Biochemist: The target is the DUF4280 domain-containing protein from Planctomycetes bacterium Pan216: MGKPIVVEGAKCACNQEEKSTQKPLKVTSQNVETINDKTVATIMDCIPIANVPSFGTCKILTLQANGAKIPCVPVAAGTWSKGSKMYAINGQPALLESDKLRCAIGGTITVKMNPDNKNVVSD

The starting minibinder is: DNDYQKIKLKDKDGNELLEFEFKGDKLKLKISENLKKYKVPKKFIEKLKEIVKEYEKLPKTAEVKRNIFKKIIAVQRKIRKAVLGD

Folding the sequences together gives this model.
Amino acid sequence: MGKPIVVEGAKCACNQEEKSTQKPLKVTSQNVETINDKTVATIMDCIPIANVPSFGTCKILTLQANGAKIPCVPVAAGTWSKGSKMYAINGQPALLESDKLRCAIGGTITVKMNPDNKNVVSD
Amino acid sequence: DNDYQKIKLKDKDGNELLEFEFKGDKLKLKISENLKKYKVPKKFIEKLKEIVKEYEKLPKTAEVKRNIFKKIIAVQRKIRKAVLGD
Repeated sequence: MGKPIVVEGAKCACNQEEKSTQKPLKVTSQNVETINDKTVATIMDCIPIANVPSFGTCKILTLQANGAKIPCVPVAAGTWSKGSKMYAINGQPALLESDKLRCAIGGTITVKMNPDNKNVVSD
Repeated sequence: DNDYQKIKLKDKDGNELLEFEFKGDKLKLKISENLKKYKVPKKFIEKLKEIVKEYEKLPKTAEVKRNIFKKIIAVQRKIRKAVLGD
């Protein structure tokens, strides 16, 4: 069963954020293909700040600072995992709602909302 | 409630080239005049038209829409290659 293709307007979260929030994923990897008038995200939309936001207080960094609240310092450990098997744009697999991005600090970033595309799915 | 599905290809300048729209039981294909400035083999355009006709004859289930989407992106990839060189 396929998963929705992620488009601009989606929000992501980090599992190590102290008070979980959902923040926008920005799409910059390509600008030529759209679904529902929103630019299609790819696995290359993984650059800190440019694509993936700084989340709120990071539990891991806070623990390392002996409880002093330290905000997220996003450090991507590679690209989003997997991507679409059949849909790539300029060699970059389209991002699926089921894909995950590892943070080098130790967190995992996931897509939590993708309101502008519920119906166009891919493996 | 979000049945509206629209898939577009643009060139690097942001000009629309192709649009597919799933609207109710119909699949609509719009081919922009902008596409004419590129040397896209006519066989790819005819294949897009064949996909539209194929959809008209099939049940309008999620499975069929997914399979039709697969066919669309395969042809769109070839057209994108002719336009953008990727």

Structural biologist: Every structure and binding outcome here is a prediction from modelled complexes, not a measurement.

Biochemist: Round one is Ile73Lys, in the binder's third helix, where isoleucine rests against target Met86 and Tyr87. Is it a stronger or weaker candidate?

Structural biologist: Weaker, by prediction. Lysine keeps Tyr87 and forms a salt bridge with target Glu33, but leaves Met86, and binder Arg80 stops lying against Glu33. A charge may be unwelcome in this hydrophobic spot.

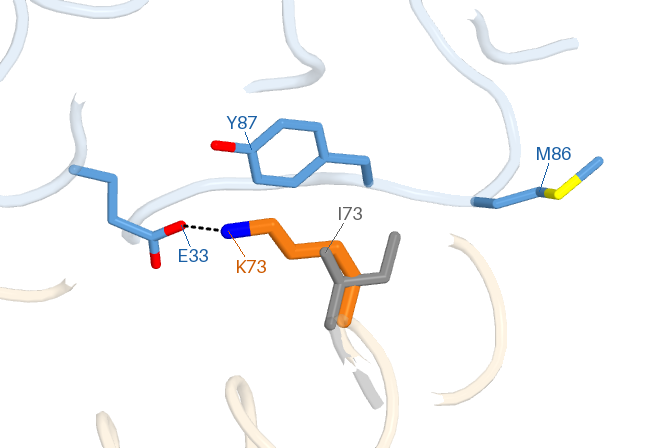
Ile73Lys with target Glu33, Met86 and Tyr87, showing the old side chain in gray, the new in orange and target residues in blue. Throughout, dashed lines are the polar contacts of just the one model drawn; only those that persist from model to model count as bonds in the text.

Biochemist: Ile7Tyr changes a first-strand residue that grazes target Thr34. Does the binder become less sticky?

Structural biologist: Yes, less sticky in the model. Tyrosine hydrogen-bonds to target Glu33, but binder Ile73 loses target Met86, and binder Arg80 loses its Glu33 packing and its bond to target Ala88's backbone. The ring probably crowds its neighbours.

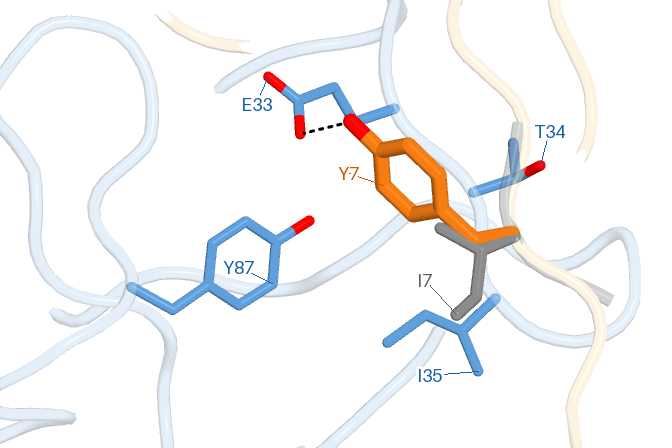
Ile7Tyr with target Glu33, Thr34, Ile35 and Tyr87.

Biochemist: Take Ile73Val + Gln76Arg. Ile73 meets target Met86 and Tyr87, while Gln76, on the same helix, hydrogen-bonds to target Glu33. Does binding rise?

Structural biologist: No, predicted binding falls. Valine keeps only Tyr87, and arginine makes a salt bridge with Glu33. Binder Ile7 gains target Val120, while binder Lys6 loses its salt bridge to target Asp37. This round cannot separate the edits.

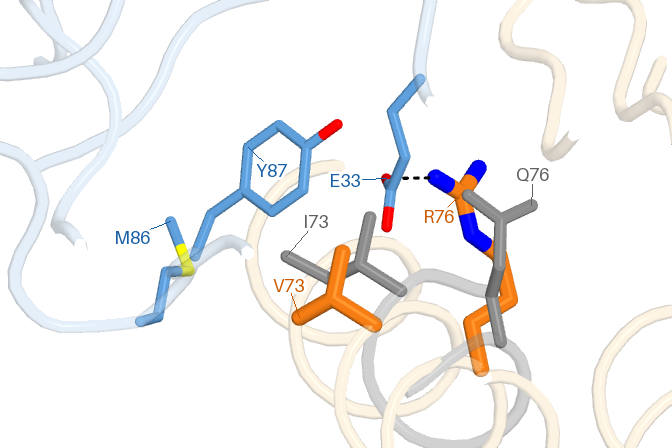
Ile73Val + Gln76Arg with target Glu33, Met86 and Tyr87.

Biochemist: Is Gln76His, replacing that hydrogen-bond partner of target Glu33, favourable or unfavourable?

Structural biologist: Strongly unfavourable, as computed. The binder finds no reliable placement, so I cannot describe new contacts. A rigid ring may fail to reproduce the reach and geometry of glutamine's amide.

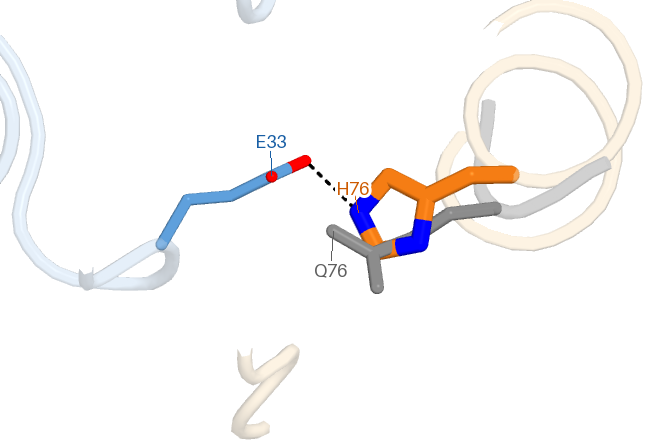
Gln76His with target Glu33.

Biochemist: Binder Lys10, in the first strand, pairs backbones with target Val32 and leans against it. Does Lys10Arg hold on more tightly?

Structural biologist: Seemingly not; its predicted grip loosens greatly, with no trustworthy docking arrangement. The charge is unchanged, so perhaps the broader guanidinium group fits poorly beside the paired backbones.

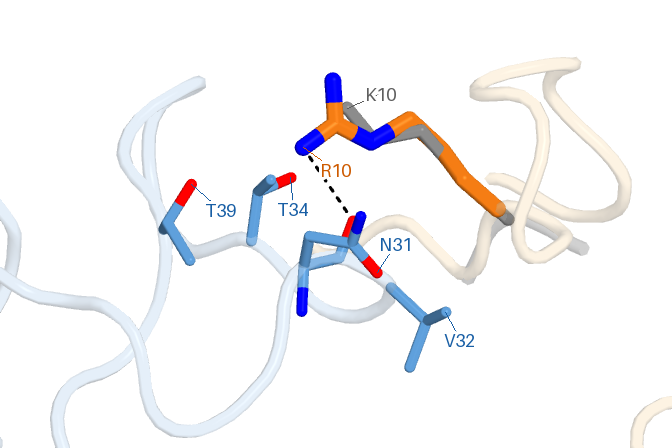
Lys10Arg with target Asn31, Val32, Thr34 and Thr39.

Biochemist: Arg66Glu reverses a third-helix charge where arginine touches target Val121. Stronger or weaker?

Structural biologist: Stronger, the prediction says, and it becomes the parent. Glutamate keeps Val121 but sits near target Asp123, which should repel it. These contacts don't explain the gain.

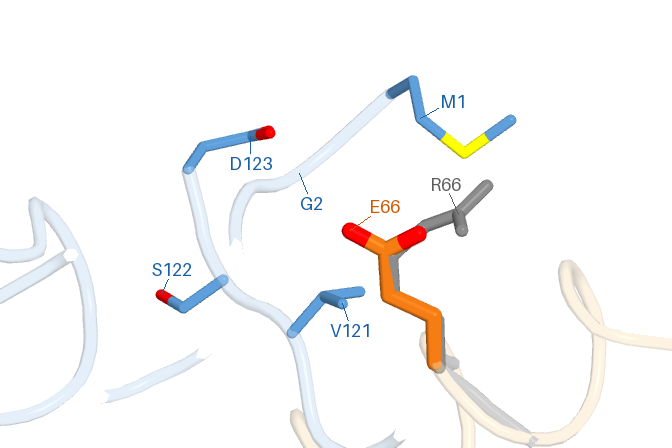
Arg66Glu with target Met1, Gly2, Val121, Ser122 and Asp123.

Biochemist: Consider Leu9Trp + Lys12Glu. Leu9, in the first strand, lies against target Glu33; Lys12, in a loop, brushes target Asn31 and Val32. Is the binder less sticky?

Structural biologist: Yes, it is expected to be far less sticky. Tryptophan hydrogen-bonds to Glu33, glutamate only skims Val32, and binder Ile7 gains target Val120. But binder Arg80 loses target Ala88 and Ile89, and binder Leu84 loses Val32. The large indole may displace the helix, though the charge reversal could contribute.

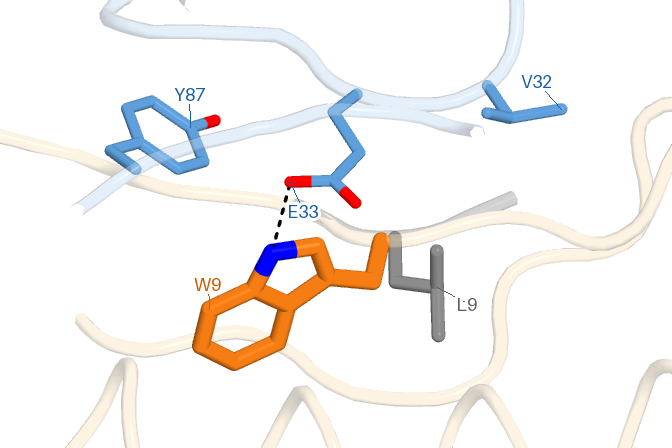
Leu9Trp with target Val32, Glu33 and Tyr87.

Biochemist: The binder's terminal Asp86 contacts target Asn90 and hydrogen-bonds to its backbone. Does binding rise after Asp86Gln?

Structural biologist: Yes, modelled binding rises, making this the parent. Glutamine has no persistent target contact here, so contacts offer no explanation. Shedding a negative charge might help.

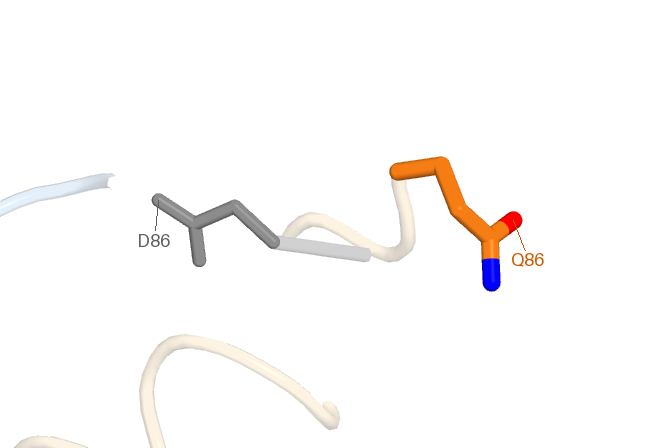
Asp86Gln, with the old binder laid onto the new pose and no target residue close enough to draw.

Biochemist: Binder Gln76 hydrogen-bonds to target Glu33 and nestles against it. Is Gln76Ser favourable?

Structural biologist: It is predicted to be very unfavourable, and the model cannot settle on a complex. Serine is probably too short to reach Glu33. As with histidine, polarity alone seems insufficient.

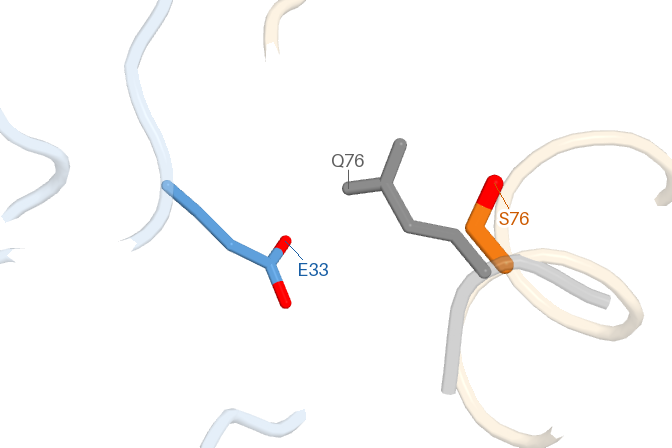
Gln76Ser with target Glu33.

Biochemist: Glu46Asp shortens a second-helix residue with no lasting target contact. Does it hold more tightly?

Structural biologist: Seemingly not; the computed grip stays similar, and the parent stands. Aspartate also stays clear of the target and keeps the charge, so presumably little changes.

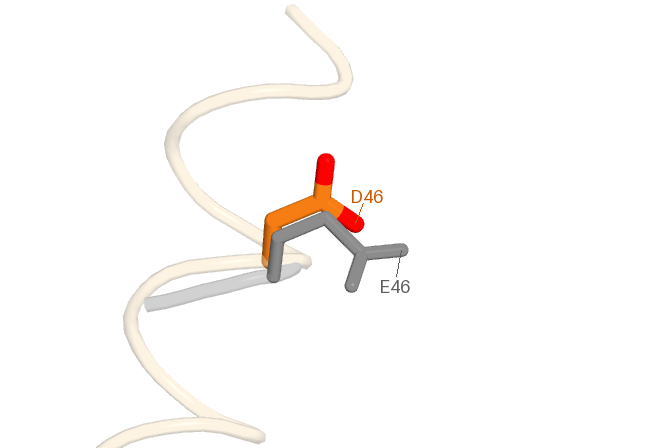
Glu46Asp, with no target residue close enough to draw.

Biochemist: In Gln5Asp + Lys65Arg, first-strand Gln5 lies against target Asn119 and Val120, while third-helix Lys65 has no regular target partner. Stronger or weaker?

Structural biologist: Stronger in the prediction, so both edits enter the parent. Aspartate keeps Val120 and hydrogen-bonds to target Asn36 and Asn119, although binder Lys6 loses target Asp37. Arg65 stays off the interface. A carboxylate accepting bonds from asparagine amides is a plausible cause, but neither edit is tested alone.

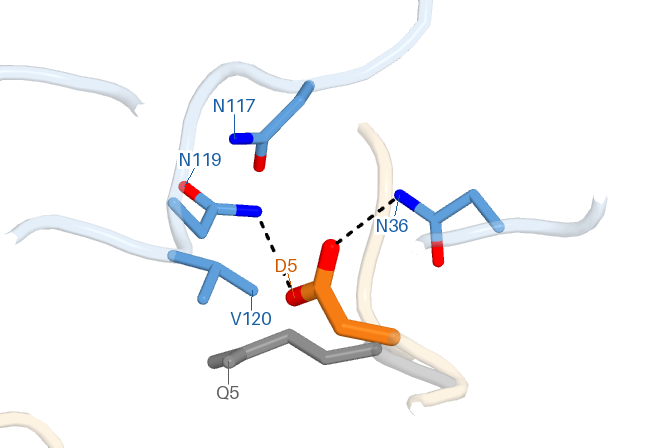
Gln5Asp with target Asn36, Asn117, Asn119 and Val120.

Biochemist: Now Ile73Val alone, trimming the side chain against target Met86 and Tyr87. Less sticky?

Structural biologist: No, about equally sticky in the model, and we keep isoleucine. Valine retains Tyr87 without Met86, so that contact looks dispensable. This points toward lysine's charge in round one and Gln76Arg in round three, although the parent has since changed.

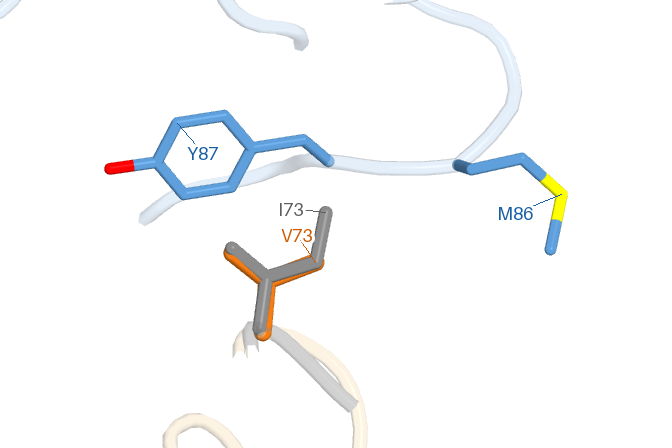
Ile73Val with target Met86 and Tyr87.

Biochemist: Leu29Phe + Gln76Arg changes a third-strand residue away from the target, together with the glutamine bonded to target Glu33. Does binding rise?

Structural biologist: No, it is predicted to fall. Phenylalanine stays off the target. Arginine forms a salt bridge with Glu33 and a hydrogen bond to target Tyr87, while binder Asp5 and Ile7 gain packing with target Asn119 and Val120, respectively. Those additions don't explain a loss. Both pairs containing Gln76Arg fare worse, which implicates it without isolating it.

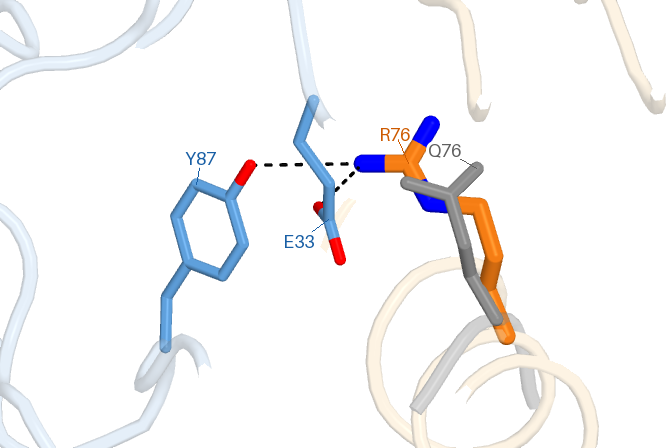
Gln76Arg with target Glu33 and Tyr87.

Biochemist: Asp3Ser alters the binder's opening loop, where aspartate makes no sustained target contact. Favourable or unfavourable?

Structural biologist: Neither; it looks neutral in the prediction and is not retained. Serine just grazes target Asn119, and binder Lys6 regains target Asp37. Neither contact seems to matter much.

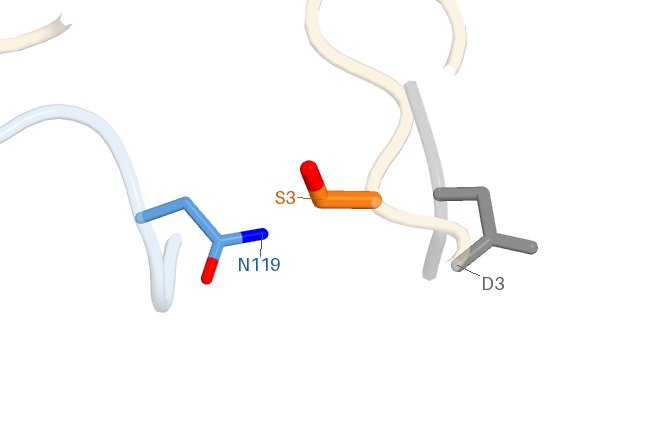
Asp3Ser with target Asn119.

Biochemist: Binder Arg80, in the third helix, lies against target Glu33 and Ile89, forms a salt bridge with Glu33 and hydrogen-bonds to target Ala88's backbone. Does Arg80Met hold more tightly?

Structural biologist: Seemingly not; the modelled grip loosens sharply. Methionine touches only target Val32, and binder Gln76 loses its packing against Glu33. Small gains at binder Asp5 and Lys6 don't compensate. Methionine offers neither charge nor hydrogen-bond donors, which probably let arginine link the target's strand and loop.

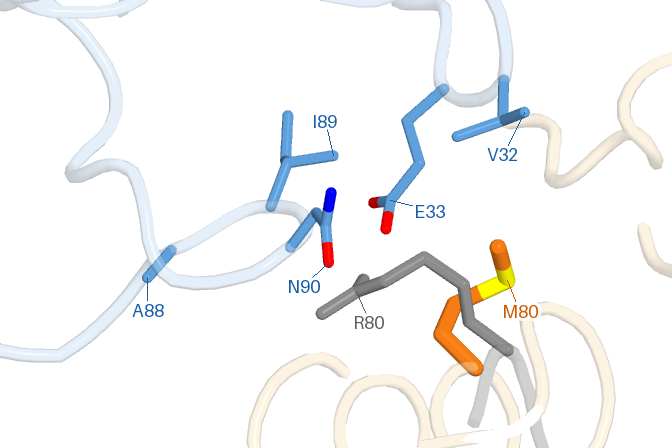
Arg80Met with target Val32, Glu33, Ala88, Ile89 and Asn90.

Biochemist: Binder Lys8 pairs backbones with target Thr34 and forms a salt bridge with target Asp37. Is Lys8Arg stronger or weaker?

Structural biologist: Neither; it is predicted to be equivalent, so the parent stays. Arginine preserves both interactions, and binder Lys6 also reaches Asp37. Either positive side chain seems to serve here, unlike at position 10.

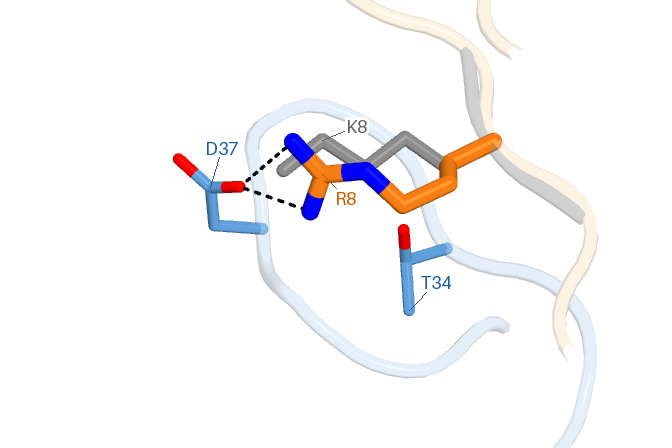
Lys8Arg with target Thr34 and Asp37.

Biochemist: In the current parent, binder Gln86 rests against target Asn90. Does Gln86His make the binder less sticky?

Structural biologist: No, equally sticky as computed, and glutamine stays. Histidine keeps that contact and adds a hydrogen bond to Asn90, without evident benefit. Both residues lack aspartate's negative charge, which fits the earlier guess.

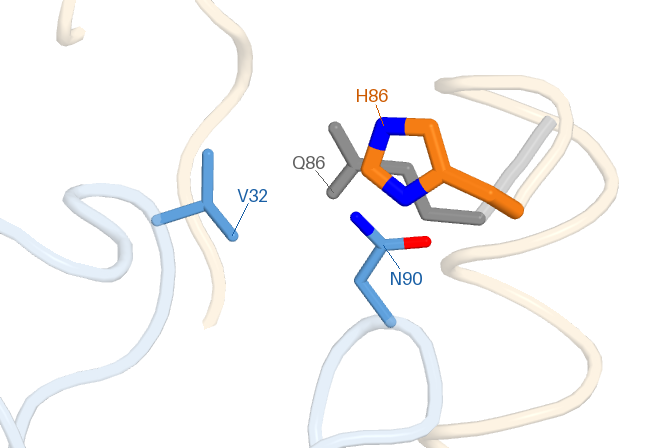
Gln86His with target Val32 and Asn90.

Biochemist: Which design is best overall?

Structural biologist: The one carrying Gln5Asp + Lys65Arg + Arg66Glu + Asp86Gln. It is predicted to bind far better than the start, with a confidently modelled interface. There, binder Glu66 also hydrogen-bonds to target Gly2's backbone, which may offset the nearby like charge.

Its sequence is: DNDYDKIKLKDKDGNELLEFEFKGDKLKLKISENLKKYKVPKKFIEKLKEIVKEYEKLPKTAEVRENIFKKIIAVQRKIRKAVLGQ

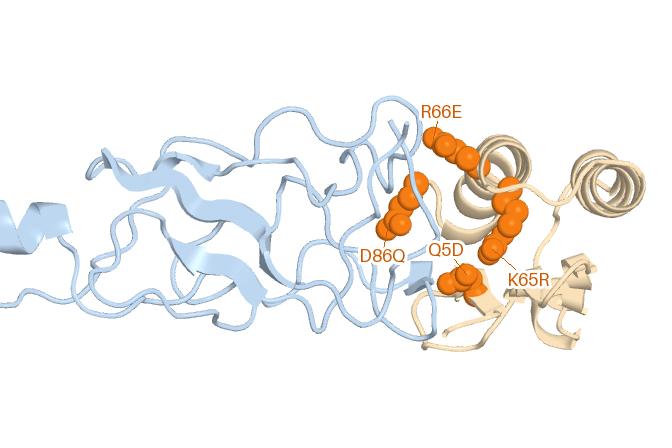
The whole final complex, with the target pale blue, the binder pale orange and side chains that differ from the start as orange spheres.

Biochemist: What does this target want from a binder?

Structural biologist: The predictions favor a strand and a helix working together. Binder Lys6, Lys8 and Lys10 pair backbones with target Asn36, Thr34 and Val32. Position 8 accepts lysine or arginine opposite target Asp37, while position 10 prefers lysine. Aspartate at 5, tested only alongside Arg65, appears to suit target Asn36 and Asn119.

On the helix, the models favor Gln76 and Arg80 around target Glu33, with Arg80 also bonding to target Ala88's backbone. Position 73 wants a branched hydrophobic side chain against target Tyr87. Binder Phe69 covers target Ile5, Tyr87 and Val120, and binder Lys70 and Leu84 meet target Met86 and Val32, though none is varied. Glutamate is preferred to arginine at 66, and glutamine or histidine to aspartate at 86, for uncertain reasons.

The predictions argue against replacing Gln76 or Arg80, putting lysine at 73, and adding bulky rings at 7 or, less certainly, 9. Above all, they discourage chasing new bonds to target Glu33: every variant that makes one fares worse, often while losing contacts the parent already has.